# Reading a Nanobody Interface on a Planctomycetota Transmembrane Protein

A tryptophan set among leucines gives this binding site its character. The target is a transmembrane protein from Planctomycetota, and the stretch used here may be only one of its domains.

Target sequence: MTSKKLTLADLENNEPLPEILEAEWAKDQVLQLFADLSEGADVQHVQMKSTATDATVSLAEAASAFAADEAQAIQVRYVFENEMWCDTIMPGNPTTKIIRNRLPTG

That tryptophan is W25, on a strand, with the leucines L8 and L11 on a nearby helix and L21 on its own strand. Around this greasy patch the site changes character. Helices carry the acids E12, D28 and D36, strands present the aromatics Y78 and F80, R100 adds a positive charge, and E81 sits in a loop. A binder therefore has to satisfy oily and charged neighbors at once.

The binder is a nanobody, a single antibody domain that makes its contacts mostly through three loops, CDR1, CDR2 and CDR3. Residues are counted straight along each chain, not by an antibody numbering scheme.

Starting design: QVQLQESGGGLVQPGGSLRLSCAASGSISAFKRIGWYRQAPGKQREQVATITSGGRKEYADSVKGRFTISRDNAKNTVYLQMNSLKPEDTAVYYCNAIRLGLGGRKIESWGQGTQVTVSS

Predicted complex (target, then binder):
Amino acid sequence: MTSKKLTLADLENNEPLPEILEAEWAKDQVLQLFADLSEGADVQHVQMKSTATDATVSLAEAASAFAADEAQAIQVRYVFENEMWCDTIMPGNPTTKIIRNRLPTG
Amino acid sequence: QVQLQESGGGLVQPGGSLRLSCAASGSISAFKRIGWYRQAPGKQREQVATITSGGRKEYADSVKGRFTISRDNAKNTVYLQMNSLKPEDTAVYYCNAIRLGLGGRKIESWGQGTQVTVSS
């Protein structure tokens, strides 16, 4: 069974977020995501795909590349509030697609 | 952290109008929901009007047809147009915004409030 996609009603009703979140975010929301990750998460791994490379990078490198419209995809694995999360960031125009998965804790 | 500042409150006679403004220190397009709440003396804070990032508006039954919420993303400002004001609309009006944080967390911001007084 596929995981439930997040709807607008789920956001508005104060319900727990589903195991998988899919959303379209403005650039400013994604920039805030990078700031939140830097300040409040235990970042485990950052992978970035660009025209020339698909490599492990630092969070700061990924944030800079996103801000400069140089990243094709970024994936961040992190621990937050004792849970493992993976955010996949796929820049587009006019918005960026975000997929957030809660990962099993072993 | 985004700061919210309300303005436009004041004293007005019954039947009058006011427009409240909520200026944000950052982009309001980053919020999933932003809107207005009010609190009268001795009462619990109640929702008045909200607008989502997708433009969906909700109003309390007591203000429908009289109040209109709107936003201007270029000015990072949300407005509450209040028409046909009644004494029972007297309250401190607060701006509130919610955005998504990390994991499953929602992050909530409040303004300091602006007083609206409706009295003859």
């Amino acid at each position: 069974m596929t995981s439930k996609k997040l709807t607008l009603a789920d956001l508005e009703n104060n319900e727990p977020l589903p195991e998988i979140l899919e959303a379209e975010w403005a650039k400013d929301q994604v920039l805030q995501l990078f700031a939140d990750l830097s300040e409040g998460a235990d970042v485990q791994h950052v992978q970035m795909k660009s025209t020339a490379t698909d490599a492990t990078v630092s969070l700061a490198e990924a944030a800079s590349a996103f801000a400069a419209d140089e990243a094709q995809a970024i994936q961040v694995r992190y621990v937050f509030e004792n849970e493992m999360w993976c955010d996949t960031i796929m820049p587009g125009n006019p918005t960026t697609k975000i997929i957030r998965n809660r990962l099993p804790t072993g | 952290q985004v700061q919210l500042q309300e303005s436009g409150g004041g004293l007005v006679q019954p039947g009058g109008s006011l427009r409240l403004s909520c200026a944000a220190s950052g982009s309001i397009s980053a919020f999933k929901r932003i809107g207005w709440y009010r609190q009268a003396p001795g009462k619990q804070r109640e929702q008045v009007a909200t607008i989502t990032s997708g433009g969906r508006k909700e109003y309390a039954d007591s203000v429908k047809g009289r109040f209109t919420i709107s936003r201007d993303n270029a000015k990072n400002t949300v407005y509450l147009q209040m028409n046909s004001l009644k004494p029972e609309d007297t309250a401190v009006y607060y701006c509130n915004a919610i955005r998504l944080g990390l994991g499953g967390r929602k992050i909530e911001s409040w303004g300091q409030g602006t007083q609206v007084t409706v009295s003859s």

In the starting model, CDR3 does most of the work: L100 meets W25, L102 fills a pocket around L37 and F80, and R99 and R105 pair with acids. Every verdict on binding below comes from a computed judgement of the interface, and the structures are modelled too; none of it has been measured.

Each variant is compared with the parent sequence, the best design up to that point.

## 1. S27→R/G101→D

The first variant makes two changes. In CDR1, S27 hydrogen-bonds to the target's D28 and rests against it; it becomes arginine. In CDR3, G101 uses its backbone to hydrogen-bond to the target's R100; it becomes aspartate.

The variant is predicted to bind far worse, so the parent sequence stays. The model no longer finds a placement it trusts, which leaves no new contacts to read. An arginine near D28 is sensible on charge alone, while the aspartate puts a charged side chain where glycine had none. That may be the trouble, but the changes arrive together and cannot be separated.

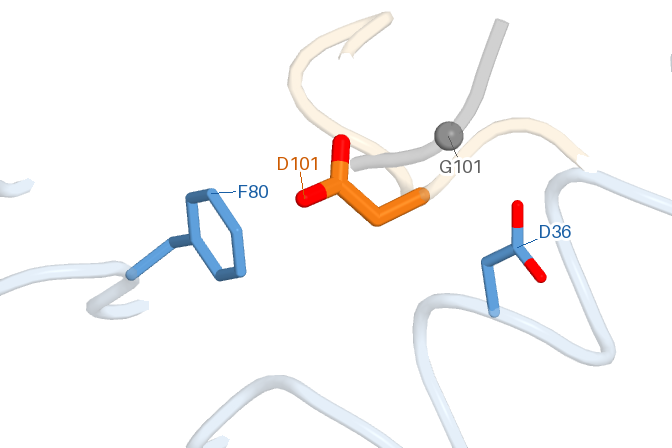
Close-up of G101→D, with the old side chain in gray, the new one in orange and the target's D36 and F80 in blue. These views use one predicted model apiece and draw its polar contacts as dashes; the discussion ignores those that don't recur across predictions.

## 2. L102→G

L102, in CDR3, lies against D36, L37, G40, A41, Y78 and F80 of the target. This change replaces it with glycine, which has no side chain to offer.

In silico, the variant underperforms by a wide margin, and the parent sequence is kept. No reliable placement comes out of the model. The likely reason is lost hydrophobic contact: leucine fills the space beside L37, Y78 and F80, and glycine leaves it empty.

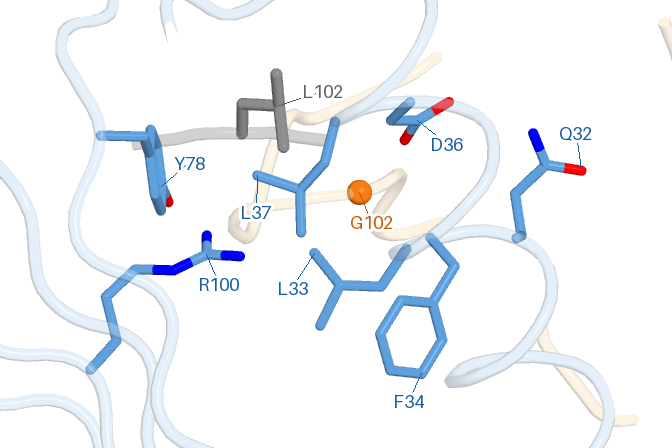
Close-up of L102→G, the variant laid onto the earlier design's pose, with the target's Q32, L33, F34, D36, L37, Y78 and R100.

## 3. R33→H/L102→D

Here L102 changes again, this time to aspartate, along with a CDR1 change, R33→H. R33 only grazes the target's E12, whereas L102 has the broad set of contacts just described.

Predicted affinity is much lower, and the parent sequence carries on. Again the model offers no dependable pose. Aspartate would put a negative charge among greasy residues and close to the acidic D36, a plausible cause given that losing the leucine is harmful by itself. What R33→H contributes remains unknown.

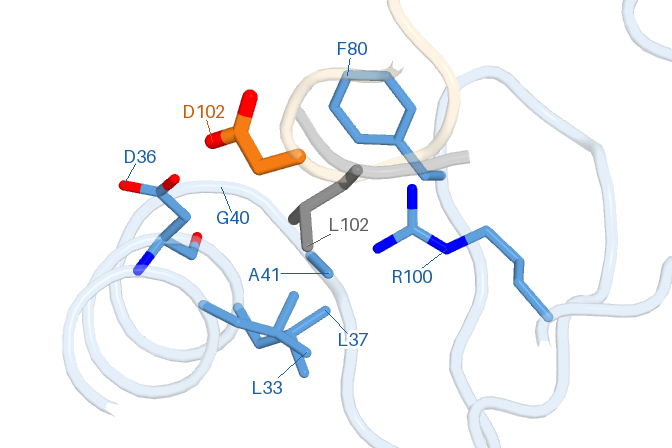
Close-up of L102→D, with the target's L33, D36, L37, G40, A41, F80 and R100.

## 4. R105→K

R105 sits late in CDR3, where it lies against F80 and forms a salt bridge with E81. The change to lysine keeps the positive charge on a differently shaped side chain.

The modelled interface neither improves nor deteriorates appreciably, and the parent sequence is retained. K105 still rests on F80, though the salt bridge to E81 is no longer seen. Retaining a positive charge near E81 may be enough to hold the prediction level.

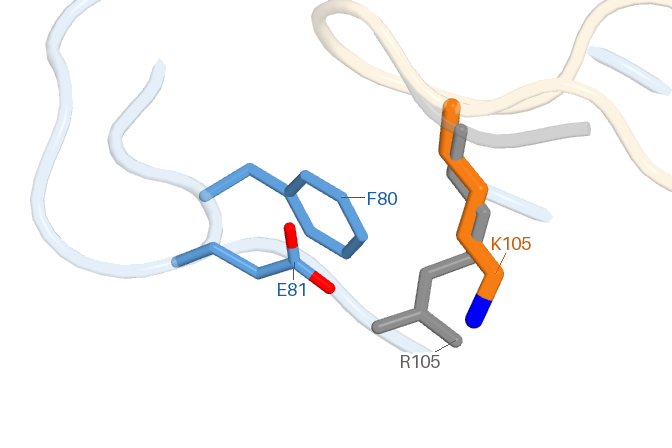
Close-up of R105→K, with the target's F80 and E81.

## 5. G103→S

G103, in CDR3, hydrogen-bonds through its backbone to the target's Y78 and R100. Serine adds only a small polar side chain.

The result is a large predicted loss, and the parent sequence does not change. The model cannot settle the binder with any confidence. Since serine is small, the inference is that this spot has little room for any side chain at all.

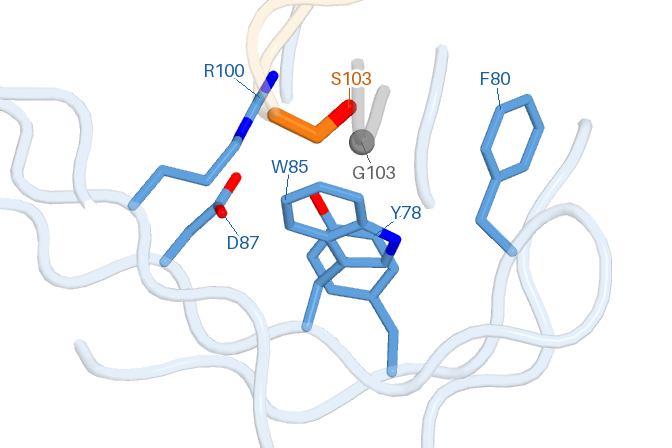
Close-up of G103→S, the variant laid onto the earlier design's pose, with the target's Y78, F80, W85, D87 and R100.

## 6. K57→T

K57 belongs to CDR2 and has no lasting contact with the target. Threonine is shorter and uncharged.

Predicted affinity is essentially unchanged, so the parent sequence remains as it was. T57 makes no steady contact either. A residue that points at nothing can usually be exchanged at little cost.

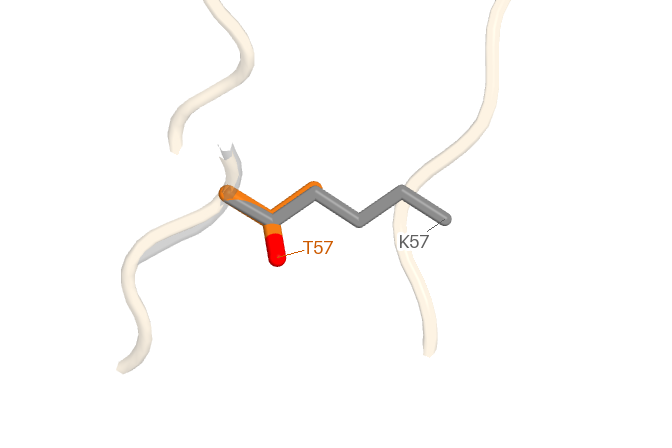
Close-up of K57→T, the old binder laid onto the new pose, with no target residue close enough to be drawn.

## 7. G103→V

The G103 position returns, still with its backbone hydrogen bonds to Y78 and R100. Valine is bulkier than serine and hydrophobic, so it asks whether a greasy side chain suits the neighboring aromatics better.

It is predicted to bind far worse, and the parent sequence holds. Once more there is no trustworthy pose. Serine and valine differ in polarity but both add bulk to glycine, so size is the simplest shared explanation.

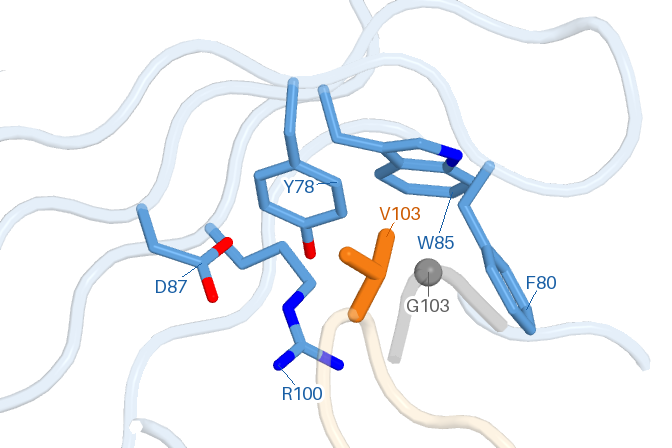
Close-up of G103→V, the variant laid onto the earlier design's pose, with the target's Y78, F80, W85, D87 and R100.

## 8. L100→I

L100, in CDR3, rests against the target's W25. Isoleucine has the same atoms arranged differently, with its branch closer to the backbone.

The variant outperforms the parent sequence in silico and replaces it. The listed contacts do not explain why. The pose shifts, I100 only brushes W25, L102 gives up G40 and A41, and G103 loses its backbone hydrogen bond to Y78. The one gain is S29 of CDR1 settling against D28. What can be said is that the position stays hydrophobic, in keeping with its greasy surroundings.

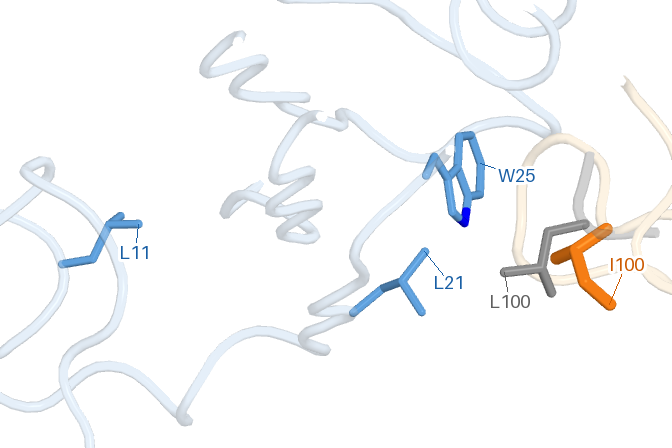
Close-up of L100→I, with the target's L11, L21 and W25.

## 9. G104→N

G104 is the glycine after G103 in CDR3, and it barely meets the target's R100. Asparagine brings a side chain that can both give and accept hydrogen bonds.

The modelled interface improves, and this variant becomes the new parent sequence. N104 lies against L17, and its side chain hydrogen-bonds to the backbone of P18; it also hydrogen-bonds to R100. The pose moves, and A30 loses its contact with D28. The new polar contacts are the likely source of the gain.

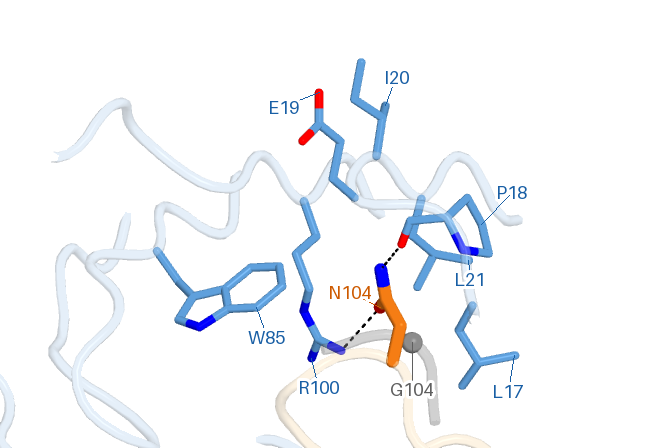
Close-up of G104→N, the old binder laid onto the new pose, with the target's L17, P18, E19, I20, L21, W85 and R100.

## 10. R105→Y

In the current parent sequence, R105 forms its salt bridge with E81. Tyrosine trades the charge for an aromatic ring, which might appeal to F80.

Predicted affinity falls sharply, and the parent sequence stays in place. Y105 does reach F80, but the salt bridge is gone and the pose shifts. Lysine, which kept the charge, held level here, so the missing positive charge beside E81 is the probable cause.

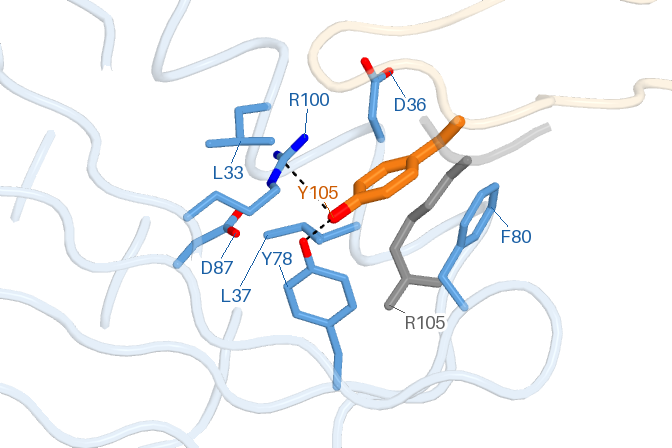
Close-up of R105→Y, the old binder laid onto the new pose, with the target's L33, D36, L37, Y78, F80, D87 and R100.

## 11. G103→P

G103 now touches L17, F80, W85 and R100 only lightly. Proline adds a ring and stiffens the backbone.

This variant is predicted to bind worse, so the parent sequence goes on unchanged. P103 actually gains contacts, with Y78, F80, W85 and R100. The pose shifts, however, and N104 loses its hydrogen bonds to P18 and R100. That loss probably outweighs the extra packing.

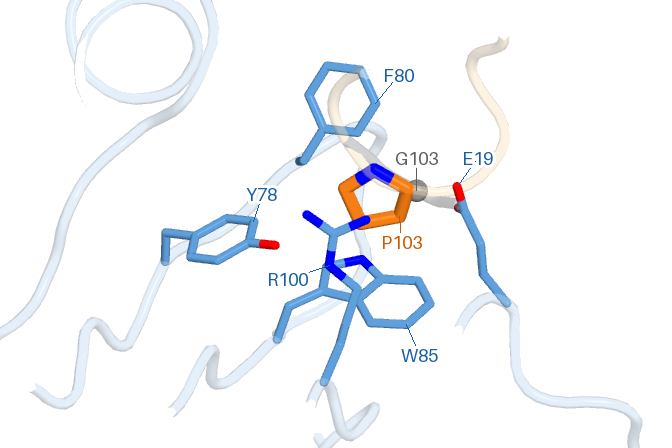
Close-up of G103→P, with the target's E19, Y78, F80, W85 and R100.

## 12. R99→G

R99, near the start of CDR3, lies along Q32 and forms a salt bridge with D36. Glycine removes both the charge and the reach.

The variant underperforms badly in silico; the parent sequence survives. G99 merely skims L11. Losing the positive partner for D36 is the natural explanation.

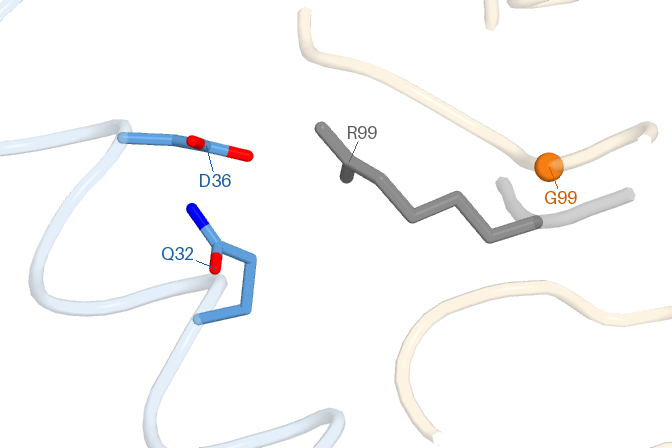
Close-up of R99→G, with the target's Q32 and D36.

## 13. R99→P

The same arginine, with the same contacts to Q32 and D36, now becomes proline, which is uncharged and rigid.

A large predicted loss follows, and the parent sequence is kept. This time the model gives no believable pose. Like glycine, proline cannot answer the charge on D36.

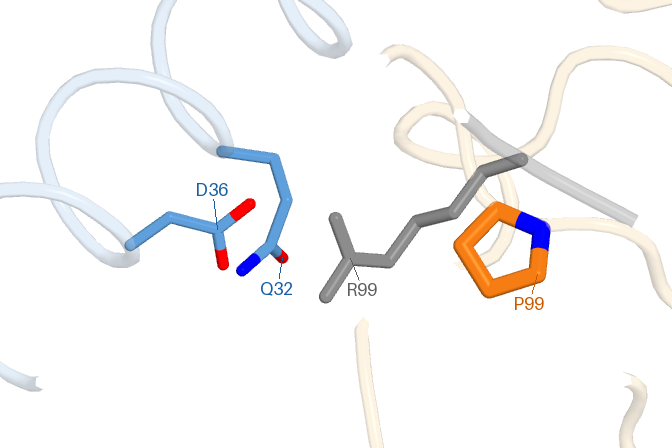
Close-up of R99→P, the variant laid onto the earlier design's pose, with the target's Q32 and D36.

## 14. A30→Y

A30, in CDR1, makes a small contact with Q32. Tyrosine is far larger and aromatic.

The modelled interface deteriorates markedly, leaving the parent sequence as it is. Y30 touches both Q29 and Q32, yet the pose shifts, S29 leaves D28, and S53 of CDR2 loses a hydrogen bond to Q29. Tyrosine may simply be too big here.

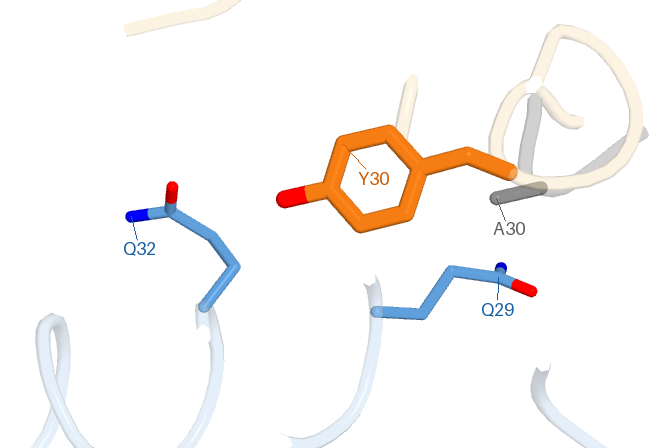
Close-up of A30→Y, the old binder laid onto the new pose, with the target's Q29 and Q32.

## 15. A30→I/K32→N

Two CDR1 changes come together. A30, still resting on Q32, becomes isoleucine, a mid-sized greasy residue. K32, which just grazes Q29, becomes asparagine, shorter and uncharged.

The pair is predicted to bind better and becomes the parent sequence. I30 reaches D28 as well as Q32, N32 lightly touches W25 and Q29, and R105 now also lies against E81. The hydrogen bond from S53 to Q29 disappears, so that bond is evidently not essential to the prediction. Isoleucine's added contact is a plausible help, but the credit cannot be divided between the two changes.

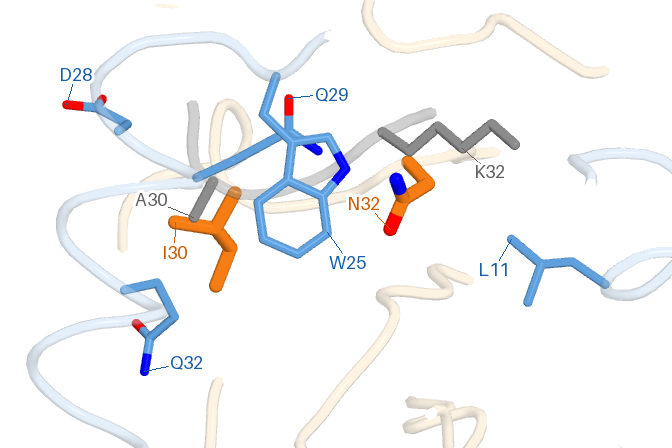
Close-up of A30→I/K32→N, with the target's L11, W25, D28, Q29 and Q32.

## 16. R99→I/N104→R

Both changes fall in CDR3. R99, with its salt bridge to D36 and contact with Q32, becomes isoleucine. N104, which lies against L6 and hydrogen-bonds to the backbone of P18 and to R100, becomes arginine.

Predicted affinity is far lower, and the parent sequence stands. No secure pose emerges. Losing the charge at R99 fits the earlier failures there, and an arginine facing the target's R100 could add repulsion, but that second effect is not isolated.

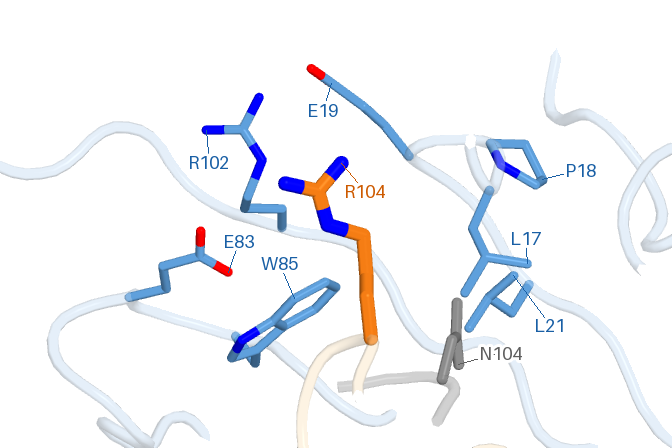
Close-up of N104→R, with the target's L17, P18, E19, L21, E83, W85 and R102.

## The design that remains

The best design overall is the variant from trial 15, which carries A30→I, K32→N, L100→I and G104→N. It is predicted to bind far better than the starting design, and its modelled interface is a confident one.

Final design: QVQLQESGGGLVQPGGSLRLSCAASGSISIFNRIGWYRQAPGKQREQVATITSGGRKEYADSVKGRFTISRDNAKNTVYLQMNSLKPEDTAVYYCNAIRIGLGNRKIESWGQGTQVTVSS

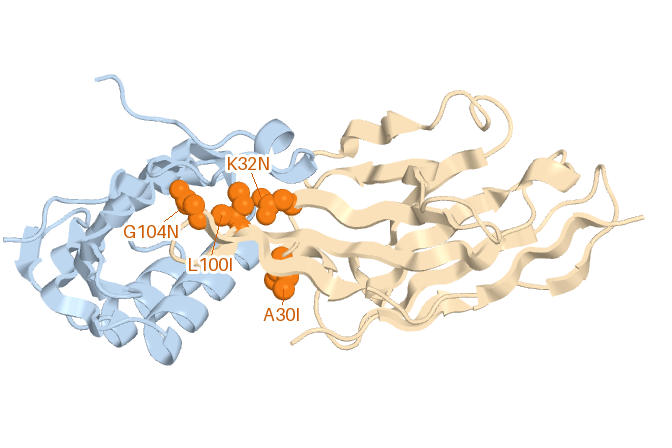
The whole final complex, with the target in pale blue, the binder in pale orange and the side chains that differ from the start as orange spheres.

## What this target wants from a binder

The predictions favor a CDR3 that alternates charge and grease. Position 99 wants a positive, long side chain to pair with D36; glycine and proline both fail there, and isoleucine fails in company with another change. Position 105 also wants a positive charge, near E81: lysine matches arginine, while tyrosine does not.

Between them, position 102 wants a hydrophobic side chain for L37, Y78 and F80. Glycine is too little, and aspartate, tested alongside R33→H, fares no better. Position 100 favors isoleucine over leucine, and in the final model it meets L6, L11, L21 and W25, although the contacts seen when it was introduced do not account for the gain.

Position 103 is best left as glycine, since serine, valine and proline all lower the prediction. Its neighbor at 104 is different: asparagine gains there by reaching P18 and R100. Arginine at 104 and aspartate at 101 appear only in failed pairs, so they call for caution, not a firm rule.

In CDR1, position 30 seems to suit a mid-sized greasy residue near D28 and Q32, with tyrosine a poor choice. Isoleucine's benefit there is shared with K32→N. Position 57 touches nothing, and changing it to threonine makes no real difference. For this target, then, the predictions favor keeping the charged pairs, filling the greasy pocket and protecting the tight glycine.